The target was a phage-related transcriptional regulator from Clostridium, or possibly one domain of it. Its site was a largely hydrophobic patch of helix surface, bordered by charged side chains and loops.

Target sequence: MLGENLKRIRKNKRMSTRELARECNMCNSIISNIESGKSKNPTIDTVKKLAKALNVSIDELVEL

Starting binder, a nanobody of 124 residues: EVQLVESGGGLVQPGGSLRLSCAASGFTIYEYHMSWVRQAPGKGLEWVAVILSGTNIIDYVDSVKGRFTISRDNAKKSLYLQMNSLRAEDTAVYYCARIKRGYTYDETLNIDVRGQGTLVTVSS

Co-folded model of the target and the binder:
Amino acid sequence: MLGENLKRIRKNKRMSTRELARECNMCNSIISNIESGKSKNPTIDTVKKLAKALNVSIDELVEL
Amino acid sequence: EVQLVESGGGLVQPGGSLRLSCAASGFTIYEYHMSWVRQAPGKGLEWVAVILSGTNIIDYVDSVKGRFTISRDNAKKSLYLQMNSLRAEDTAVYYCARIKRGYTYDETLNIDVRGQGTLVTVSS
């Protein structure tokens, strides 16, 4: 699941949600909402930014 | 064996609609990014739409936004492209494509499997 994967990968990289938001030039709430499952299908641009900032493939972010 | 088989192409008038189907076999369609690409006569391959593995995260080339809809039916192992408000410039061979694993969106889409294509002709 995207939210669970995002949280796991972010924590493995030792990044806070605020640090990741800053790296992606987006609001912290966008990341929090994805991780909680409130936002299940963010824009593809958002997913690209997260993948780039975390240095992972889009595959890894969206894997089941 | 991994296969993709497209169908649903044909001749249609401008403003008309067509629904393309792609039957997938030999793999779990939900586990891959899936795409529709097209090739107009005398032109290179153009990316049209993508749906990300495991999600309903979708993107389209700007020229088809609001007119085309990609969808996936995991139980039927099928990918679809609903094409509305068709224009002459949409005339092309349309291919269903599976995207190679390890995809990063800052690179060209790397197709690892595609079908033989289905011809869509939009002409008055």

All structures and binding outcomes here were computed, and none was measured. Residues were numbered sequentially along each chain, without an antibody numbering scheme. Each variant was made from the best design up to that point, called the parent sequence.

The first variant combined p.His33Phe in CDR1 with p.Thr104Asp in CDR3. His33 had hydrogen-bonded to target Asp59, and Thr104 had grazed target Ser57. With these mutations, the parent sequence was predicted to be far outperformed as a binder. Phe33 lay against target Ile58, Asp59 and Val62, while Asp104 had no steady partner. Binder Asp59 gained a salt bridge to target Lys48, although binder Leu52 and Tyr103 lost contacts. Covering hydrophobic surface with a phenyl ring was the likely benefit, but neither mutation was tested alone. Both were carried forward.

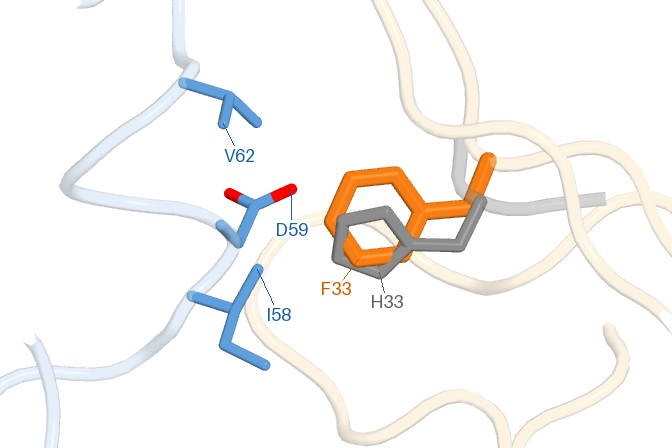
The p.His33Phe site, with the old side chain in gray, the new one in orange, and target Ile58, Asp59 and Val62 in blue. In every panel, a dashed line is a polar contact in that particular model; the text follows the consensus of the predictions, so the two can differ.

Next came p.Glu31Asn in CDR1, with p.Ser53Lys and p.Ile58Lys in CDR2. The old residues had only brushed target Leu64, Val62 and Ile44, respectively. This variant was a stronger predicted binder than the parent sequence. Asn31 took over from binder Tyr30 against target Leu64, Lys53 settled onto target Val62, and Lys58 stayed peripheral. Lysine's longer reach at position 53 plausibly helped. All three mutations entered the parent sequence.

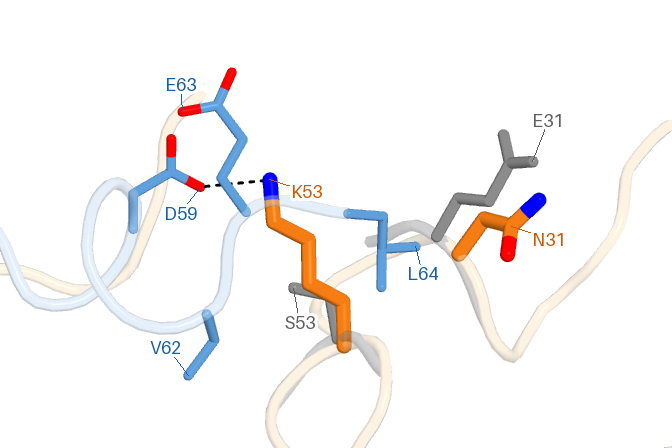
The p.Ser53Lys and p.Glu31Asn sites beside target Asp59, Val62, Glu63 and Leu64.

The reversion p.Lys53Ser removed the lysine resting on target Val62. By the model's reckoning, the variant bound more weakly than the parent sequence. Serine scarcely reached Val62, which supported the idea that a long side chain was useful here. Lys53 was kept.

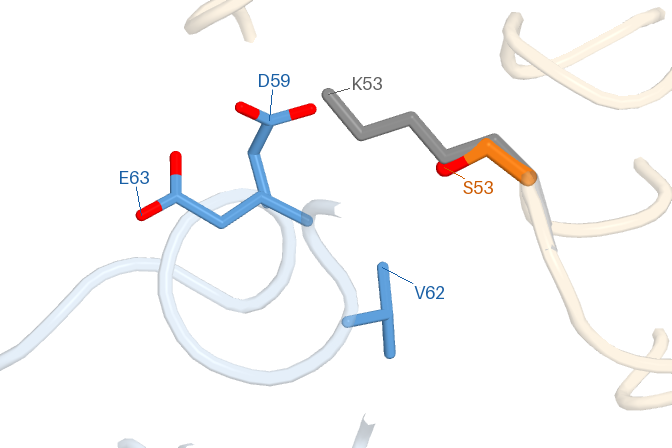
The p.Lys53Ser site with target Asp59, Val62 and Glu63.

Another variant joined p.Phe33Asn to the CDR2 mutations p.Thr55Ala and p.Ile57Val. Phe33 had covered target Ile58, Asp59 and Val62, Thr55 had met target Val62, and Ile57 had nestled among target Asn41, Pro42, Ile44 and Val47. In predicted binding, this was a large step backward, and it was dropped. Asn33 hydrogen-bonded to target Asp59, Ala55 skimmed target Lys40 and Asn41, and Val57 kept isoleucine's partners. Binder Lys53 and Arg101 gained salt bridges to target Glu63, which apparently could not replace the lost nonpolar contact.

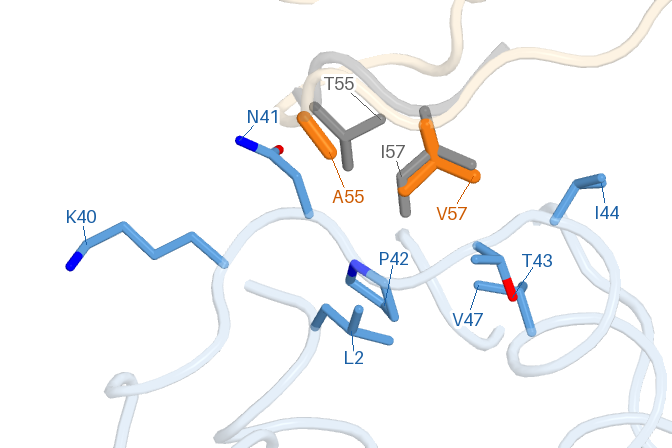
The p.Ile57Val and p.Thr55Ala sites near target Lys40, Asn41, Pro42, Ile44 and Val47.

The mutations p.Asn31Val, p.Asp59Leu and p.Tyr105Trp spanned all three CDRs. Asn31 had touched target Leu64, binder Asp59 had met target Ile44 and paired with target Lys48, and Tyr105 had lain against target Ala51 and Lys52. The parent sequence was expected to remain much the better binder, and it stayed. The variant could not be placed reliably on the target, so no contacts explained the result, though losing the salt bridge was a plausible cause.

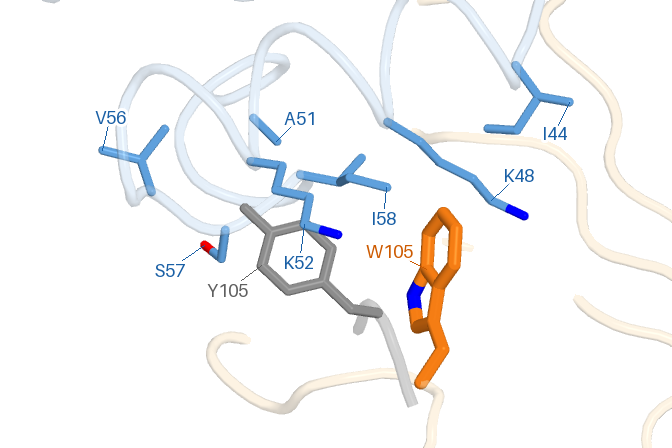
The p.Tyr105Trp site, with the variant laid onto the earlier pose near target Lys48, Ala51, Lys52 and Ile58.

On its own, p.Tyr105Lys replaced the CDR3 ring beside target Ala51 and Lys52. The variant was about level with the parent sequence in modelled binding and was not adopted. Lys105 found no lasting contact, binder Phe33 lost target Ile58, and binder Lys53 gained a salt bridge to target Glu63. The tyrosine's contacts therefore seemed dispensable.

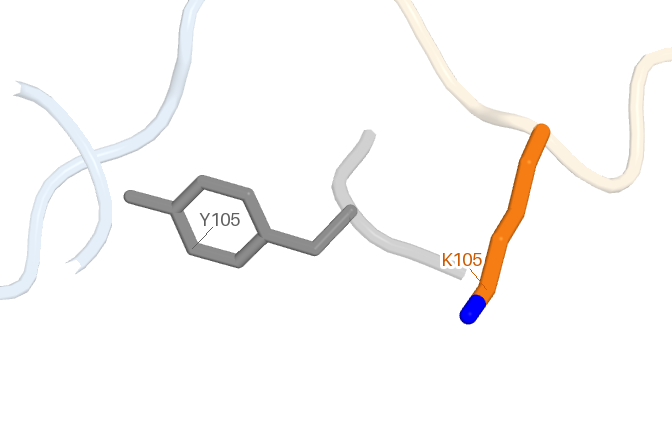
The p.Tyr105Lys site, with the old binder laid onto the new pose and no target residue near enough to draw.

The pair p.Thr55Asp and p.Tyr103Gln altered a CDR2 residue on target Val62 and a CDR3 residue that, in this parent sequence, rested on target Ile58. The model judged the variant a far weaker binder, and it was set aside. Asp55 only grazed target Lys40 and Asn41, and Gln103 hardly reached target Asp59. Binder Asn56 and Ile57 both lost their hold on target Asn41, while Tyr30 replaced Asn31 against target Leu64. More polar side chains probably suited the hydrophobic partners poorly, though the two effects could not be separated.

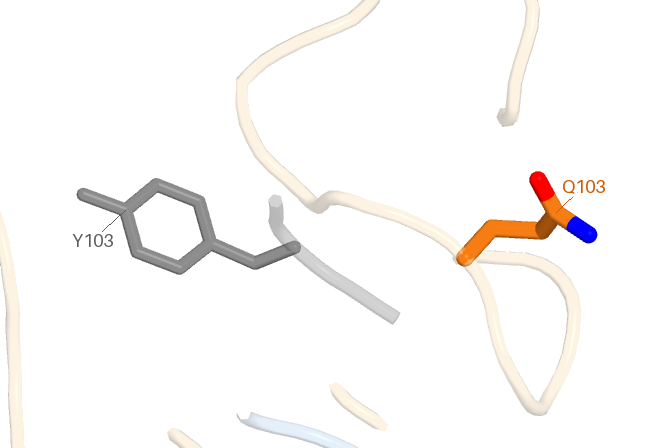
The p.Tyr103Gln site, with the old binder laid onto the new pose and no target residue within drawing range.

The next variant carried p.Tyr30Trp, p.Thr55Trp and p.Asn56Thr. Tyr30 in CDR1 had brushed target Leu64, Thr55 had met target Val62, and Asn56 had made a backbone hydrogen bond with target Asn41. For computed binding, the set was a large setback and was discarded. Trp30 stayed marginal, Trp55 reached target Leu2, and Thr56 hydrogen-bonded to target Asn41, which binder Ile57 no longer lay against. Bulk at position 55 may have displaced CDR2, outweighing new CDR3 contacts with target Ile58 and Asp59.

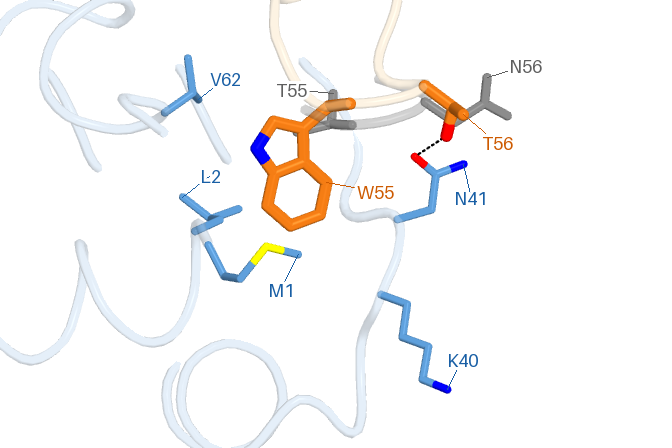
The p.Thr55Trp and p.Asn56Thr sites with target Met1, Leu2, Lys40, Asn41 and Val62.

The mutation p.Leu52Gly removed a CDR2 side chain in light contact with target Ile44, Ile58 and Val62. It left the parent sequence as by far the better predicted binder, so Leu52 was retained. Gly52 made no steady contact, although binder Asp104 gained hydrogen bonds to the backbone of target Ile58 and Asp59. Leucine's slight contacts did not explain so large a loss. It may have filled space or supported the loop, where glycine would add flexibility.

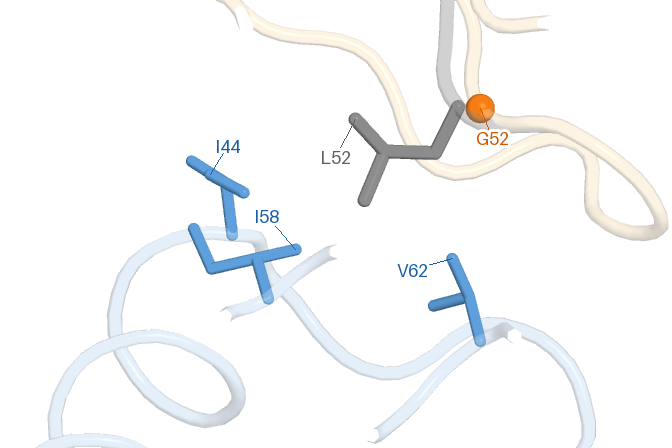
The p.Leu52Gly site facing target Ile44, Ile58 and Val62.

Together, p.Asp59Trp and p.Tyr105Val replaced the aspartate at target Ile44 and Lys48 and the tyrosine at target Ala51 and Lys52. This variant was a much weaker modelled binder than the parent sequence and was not kept. Trp59 still met target Ile44 but could form no salt bridge, and Val105 had no stable partner. Since the tyrosine's contacts had been expendable earlier, the missing charge was the likelier cause.

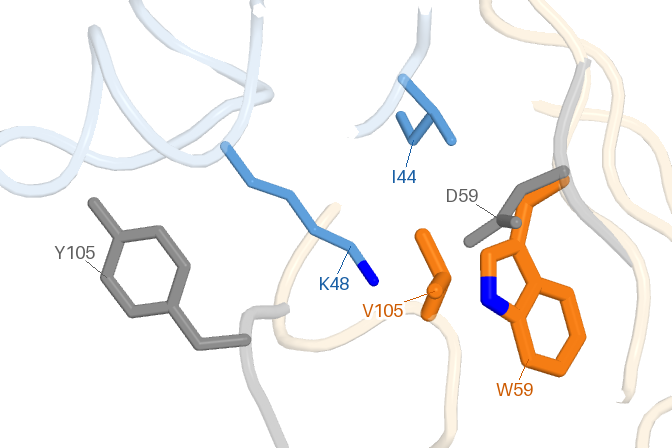
The p.Tyr105Val and p.Asp59Trp sites with target Ile44 and Lys48, the old binder laid onto the new pose.

A further variant combined p.Asn56His, p.Asp59Ile and p.Tyr105Phe. Asn56 had bonded with target Asn41, binder Asp59 had engaged target Ile44 and Lys48, and Tyr105 had adjoined target Ala51 and Lys52. By the model's estimate it bound far more weakly, and the parent sequence stood. His56 merely skimmed target Asn41, Ile59 touched target Ile44, and Phe105 lay on target Ile44 and Ile58. Hydrophobic contact apparently did not make up for the lost salt bridge and hydrogen bond.

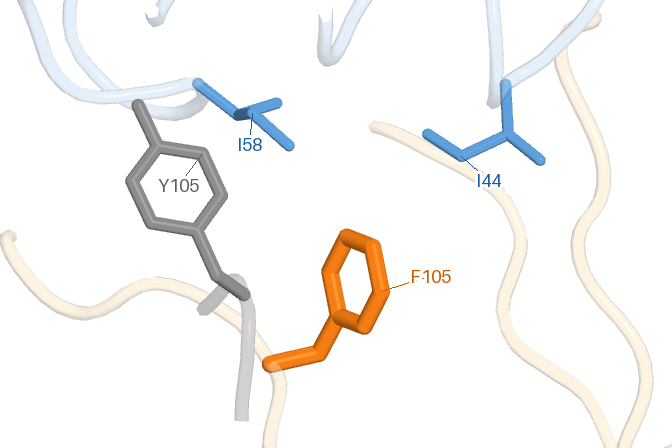
The p.Tyr105Phe site with target Ile44 and Ile58, the old binder laid onto the new pose.

The mutations p.Phe33Asn and p.Leu52Ile changed the ring over target Ile58, Asp59 and Val62 and the leucine grazing target Ile44, Ile58 and Val62. In terms of predicted binding, they were a step backward and were dropped. Asn33 again hydrogen-bonded to target Asp59, and the salt bridges from binder Lys53 and Arg101 to target Glu63 reappeared. Ile52 met target Val62 as binder Thr55 left it. Losing the ring probably mattered, as in the earlier Asn33 variant, but this was not isolated.

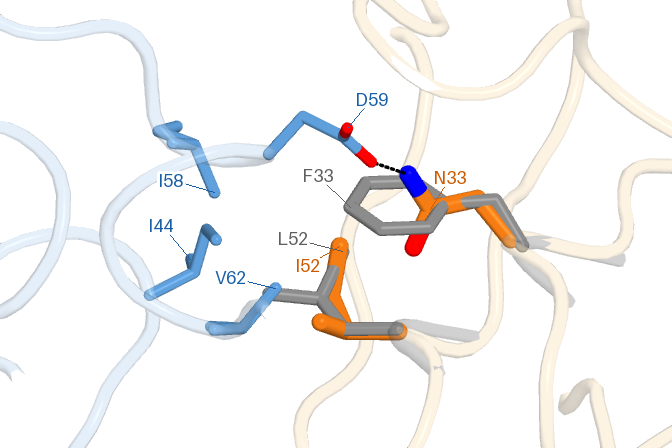
The p.Phe33Asn and p.Leu52Ile sites beside target Ile44, Ile58, Asp59 and Val62.

The mutation p.Tyr30Phe took the hydroxyl from a CDR1 residue that just reached target Leu64. With it, the parent sequence was predicted to be roughly matched as a binder. Phe30 had no persistent contact, suggesting that the hydroxyl contributed little. Tyr30 stayed.

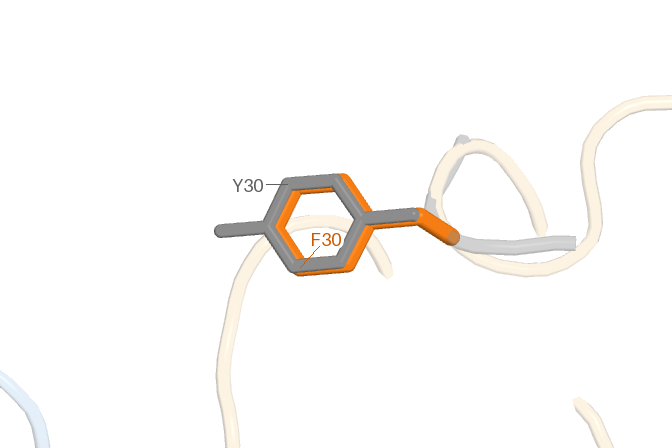
The p.Tyr30Phe site, with no target residue close enough to show.

In CDR3, p.Gly102Pro and p.Tyr103Leu replaced a glycine lightly touching target Asp59 and a tyrosine resting on target Ile58. The variant was a weaker computed binder than the parent sequence and was set aside. Pro102 had no steady partner, Leu103 only brushed target Ile58, and binder Phe33 lost that residue. Either proline's constrained backbone or the smaller side chain at 103 could have loosened the fit there.

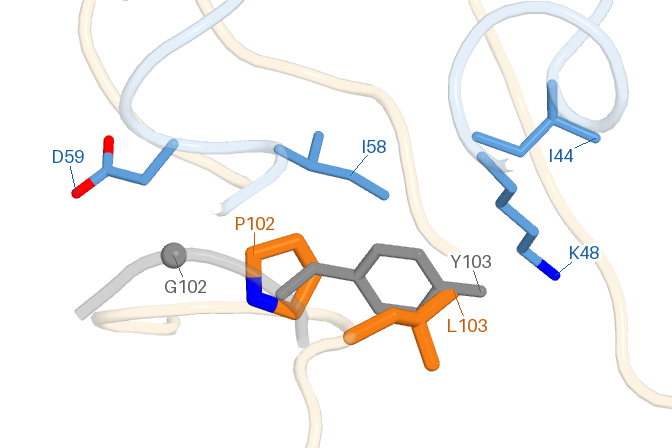
The p.Tyr103Leu and p.Gly102Pro sites with target Ile44, Lys48, Ile58 and Asp59.

The pair p.Asn56Asp and p.Tyr105Met changed the residue bonded to target Asn41 and the ring beside target Ala51 and Lys52. By the model's reckoning, the variant bound about as well as the parent sequence, which was retained. Asp56 kept the backbone hydrogen bond and also lay against target Asn41, probably because it resembles asparagine in shape. Met105 made no lasting contact, binder Tyr103 gained target Ile44, and binder Phe33 lost target Ile58.

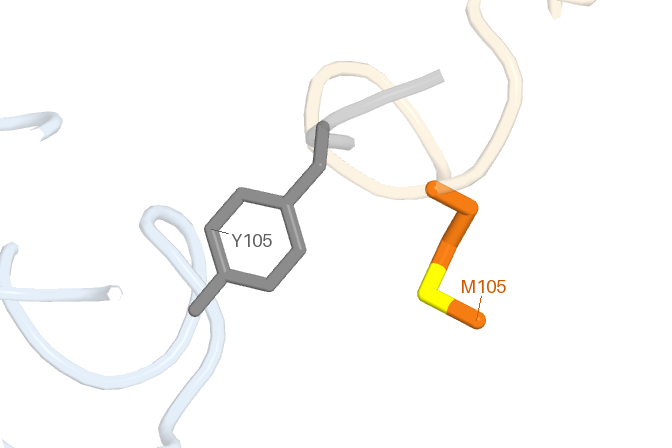
The p.Tyr105Met site, with the old binder laid onto the new pose and no target residue near enough to show.

The mutation p.Lys53Arg exchanged the CDR2 lysine on target Val62 for another long, basic residue. In predicted binding, it was an improvement over the parent sequence. Arg53 formed a salt bridge with target Asp59, hydrogen-bonded to the backbone of target Asp59 and Val62, and lay along target Val62 and Leu64. Binder Tyr105 gained target Ile58, while Thr55 eased away from target Val62. The guanidinium group, able to donate hydrogen bonds in several directions, likely explained the gain. Arg53 was carried forward.

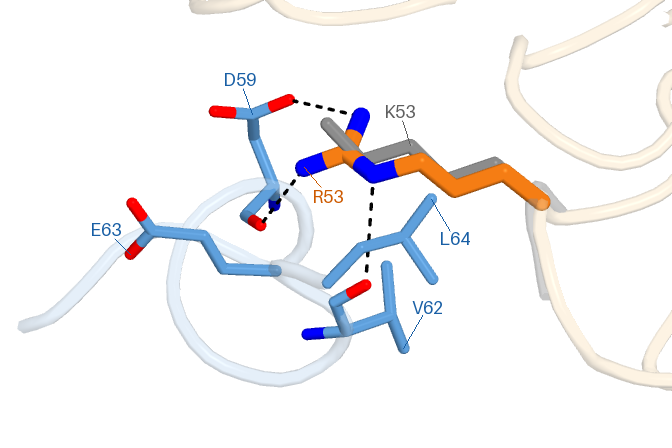
The p.Lys53Arg site with target Asp59, Val62, Glu63 and Leu64.

Also in CDR2, p.Thr55Leu and p.Ile57Leu replaced a threonine now skimming target Asn41 and Val62 and the isoleucine among target Asn41, Pro42, Ile44 and Val47. The parent sequence was expected to remain much the stronger binder, and it stayed. Leu55 reached target Val62 and binder Leu52 met target Ile44, but Leu57 made only glancing contacts. Binder Asn31 and Arg53 lost target Leu64, and Arg53 lost its bond to the backbone of target Val62. Both mutations removed β-branching, which may have spoiled the loop's fit.

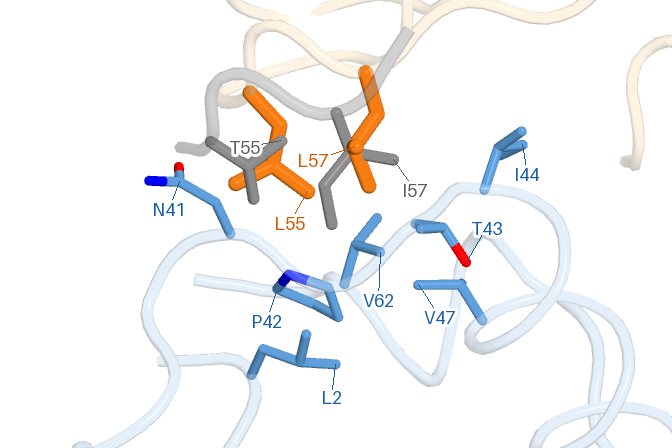
The p.Ile57Leu and p.Thr55Leu sites near target Asn41, Pro42, Thr43, Ile44, Val47 and Val62.

The best design overall was the p.Lys53Arg variant, which had a confidently modelled interface and was predicted to bind far better than the starting nanobody. Relative to the start, it carried p.Glu31Asn, p.His33Phe, p.Ser53Arg, p.Ile58Lys and p.Thr104Asp.

Final sequence: EVQLVESGGGLVQPGGSLRLSCAASGFTIYNYFMSWVRQAPGKGLEWVAVILRGTNIKDYVDSVKGRFTISRDNAKKSLYLQMNSLRAEDTAVYYCARIKRGYDYDETLNIDVRGQGTLVTVSS

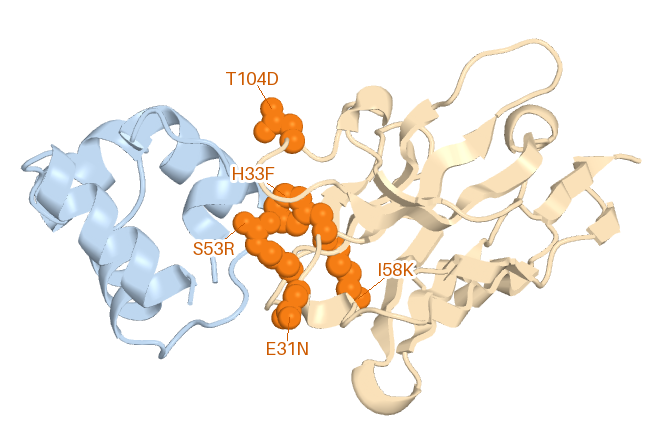
The whole final complex, with the target in pale blue, the binder in pale orange and the side chains that differ from the start as orange spheres.

The predictions favored a binder that covered the hydrophobic patch and paired with the charges on either side. That meant phenylalanine at 33 over target Ile58 and Val62, isoleucine at 57 against target Pro42, Ile44 and Val47, and aspartate at 59 opposite target Lys48, although these preferences rested on combined mutations. Single mutations gave firmer support to leucine over glycine at 52, and to arginine over lysine, and lysine over serine, at 53 beside target Asp59 and Val62. Asparagine or aspartate at 56 preserved the backbone hydrogen bond with target Asn41, while positions 30 and 105 tolerated some change.

The predictions disfavored variants with a hydrophobic residue at binder position 59, asparagine at 33, or replacements for Gly102 and Tyr103. Every variant that replaced Thr55 also fared far worse, though always alongside other mutations. Extra polar contacts elsewhere did not rescue variants that gave up Phe33 or emptied position 52, so the models favored preserving that nonpolar core first.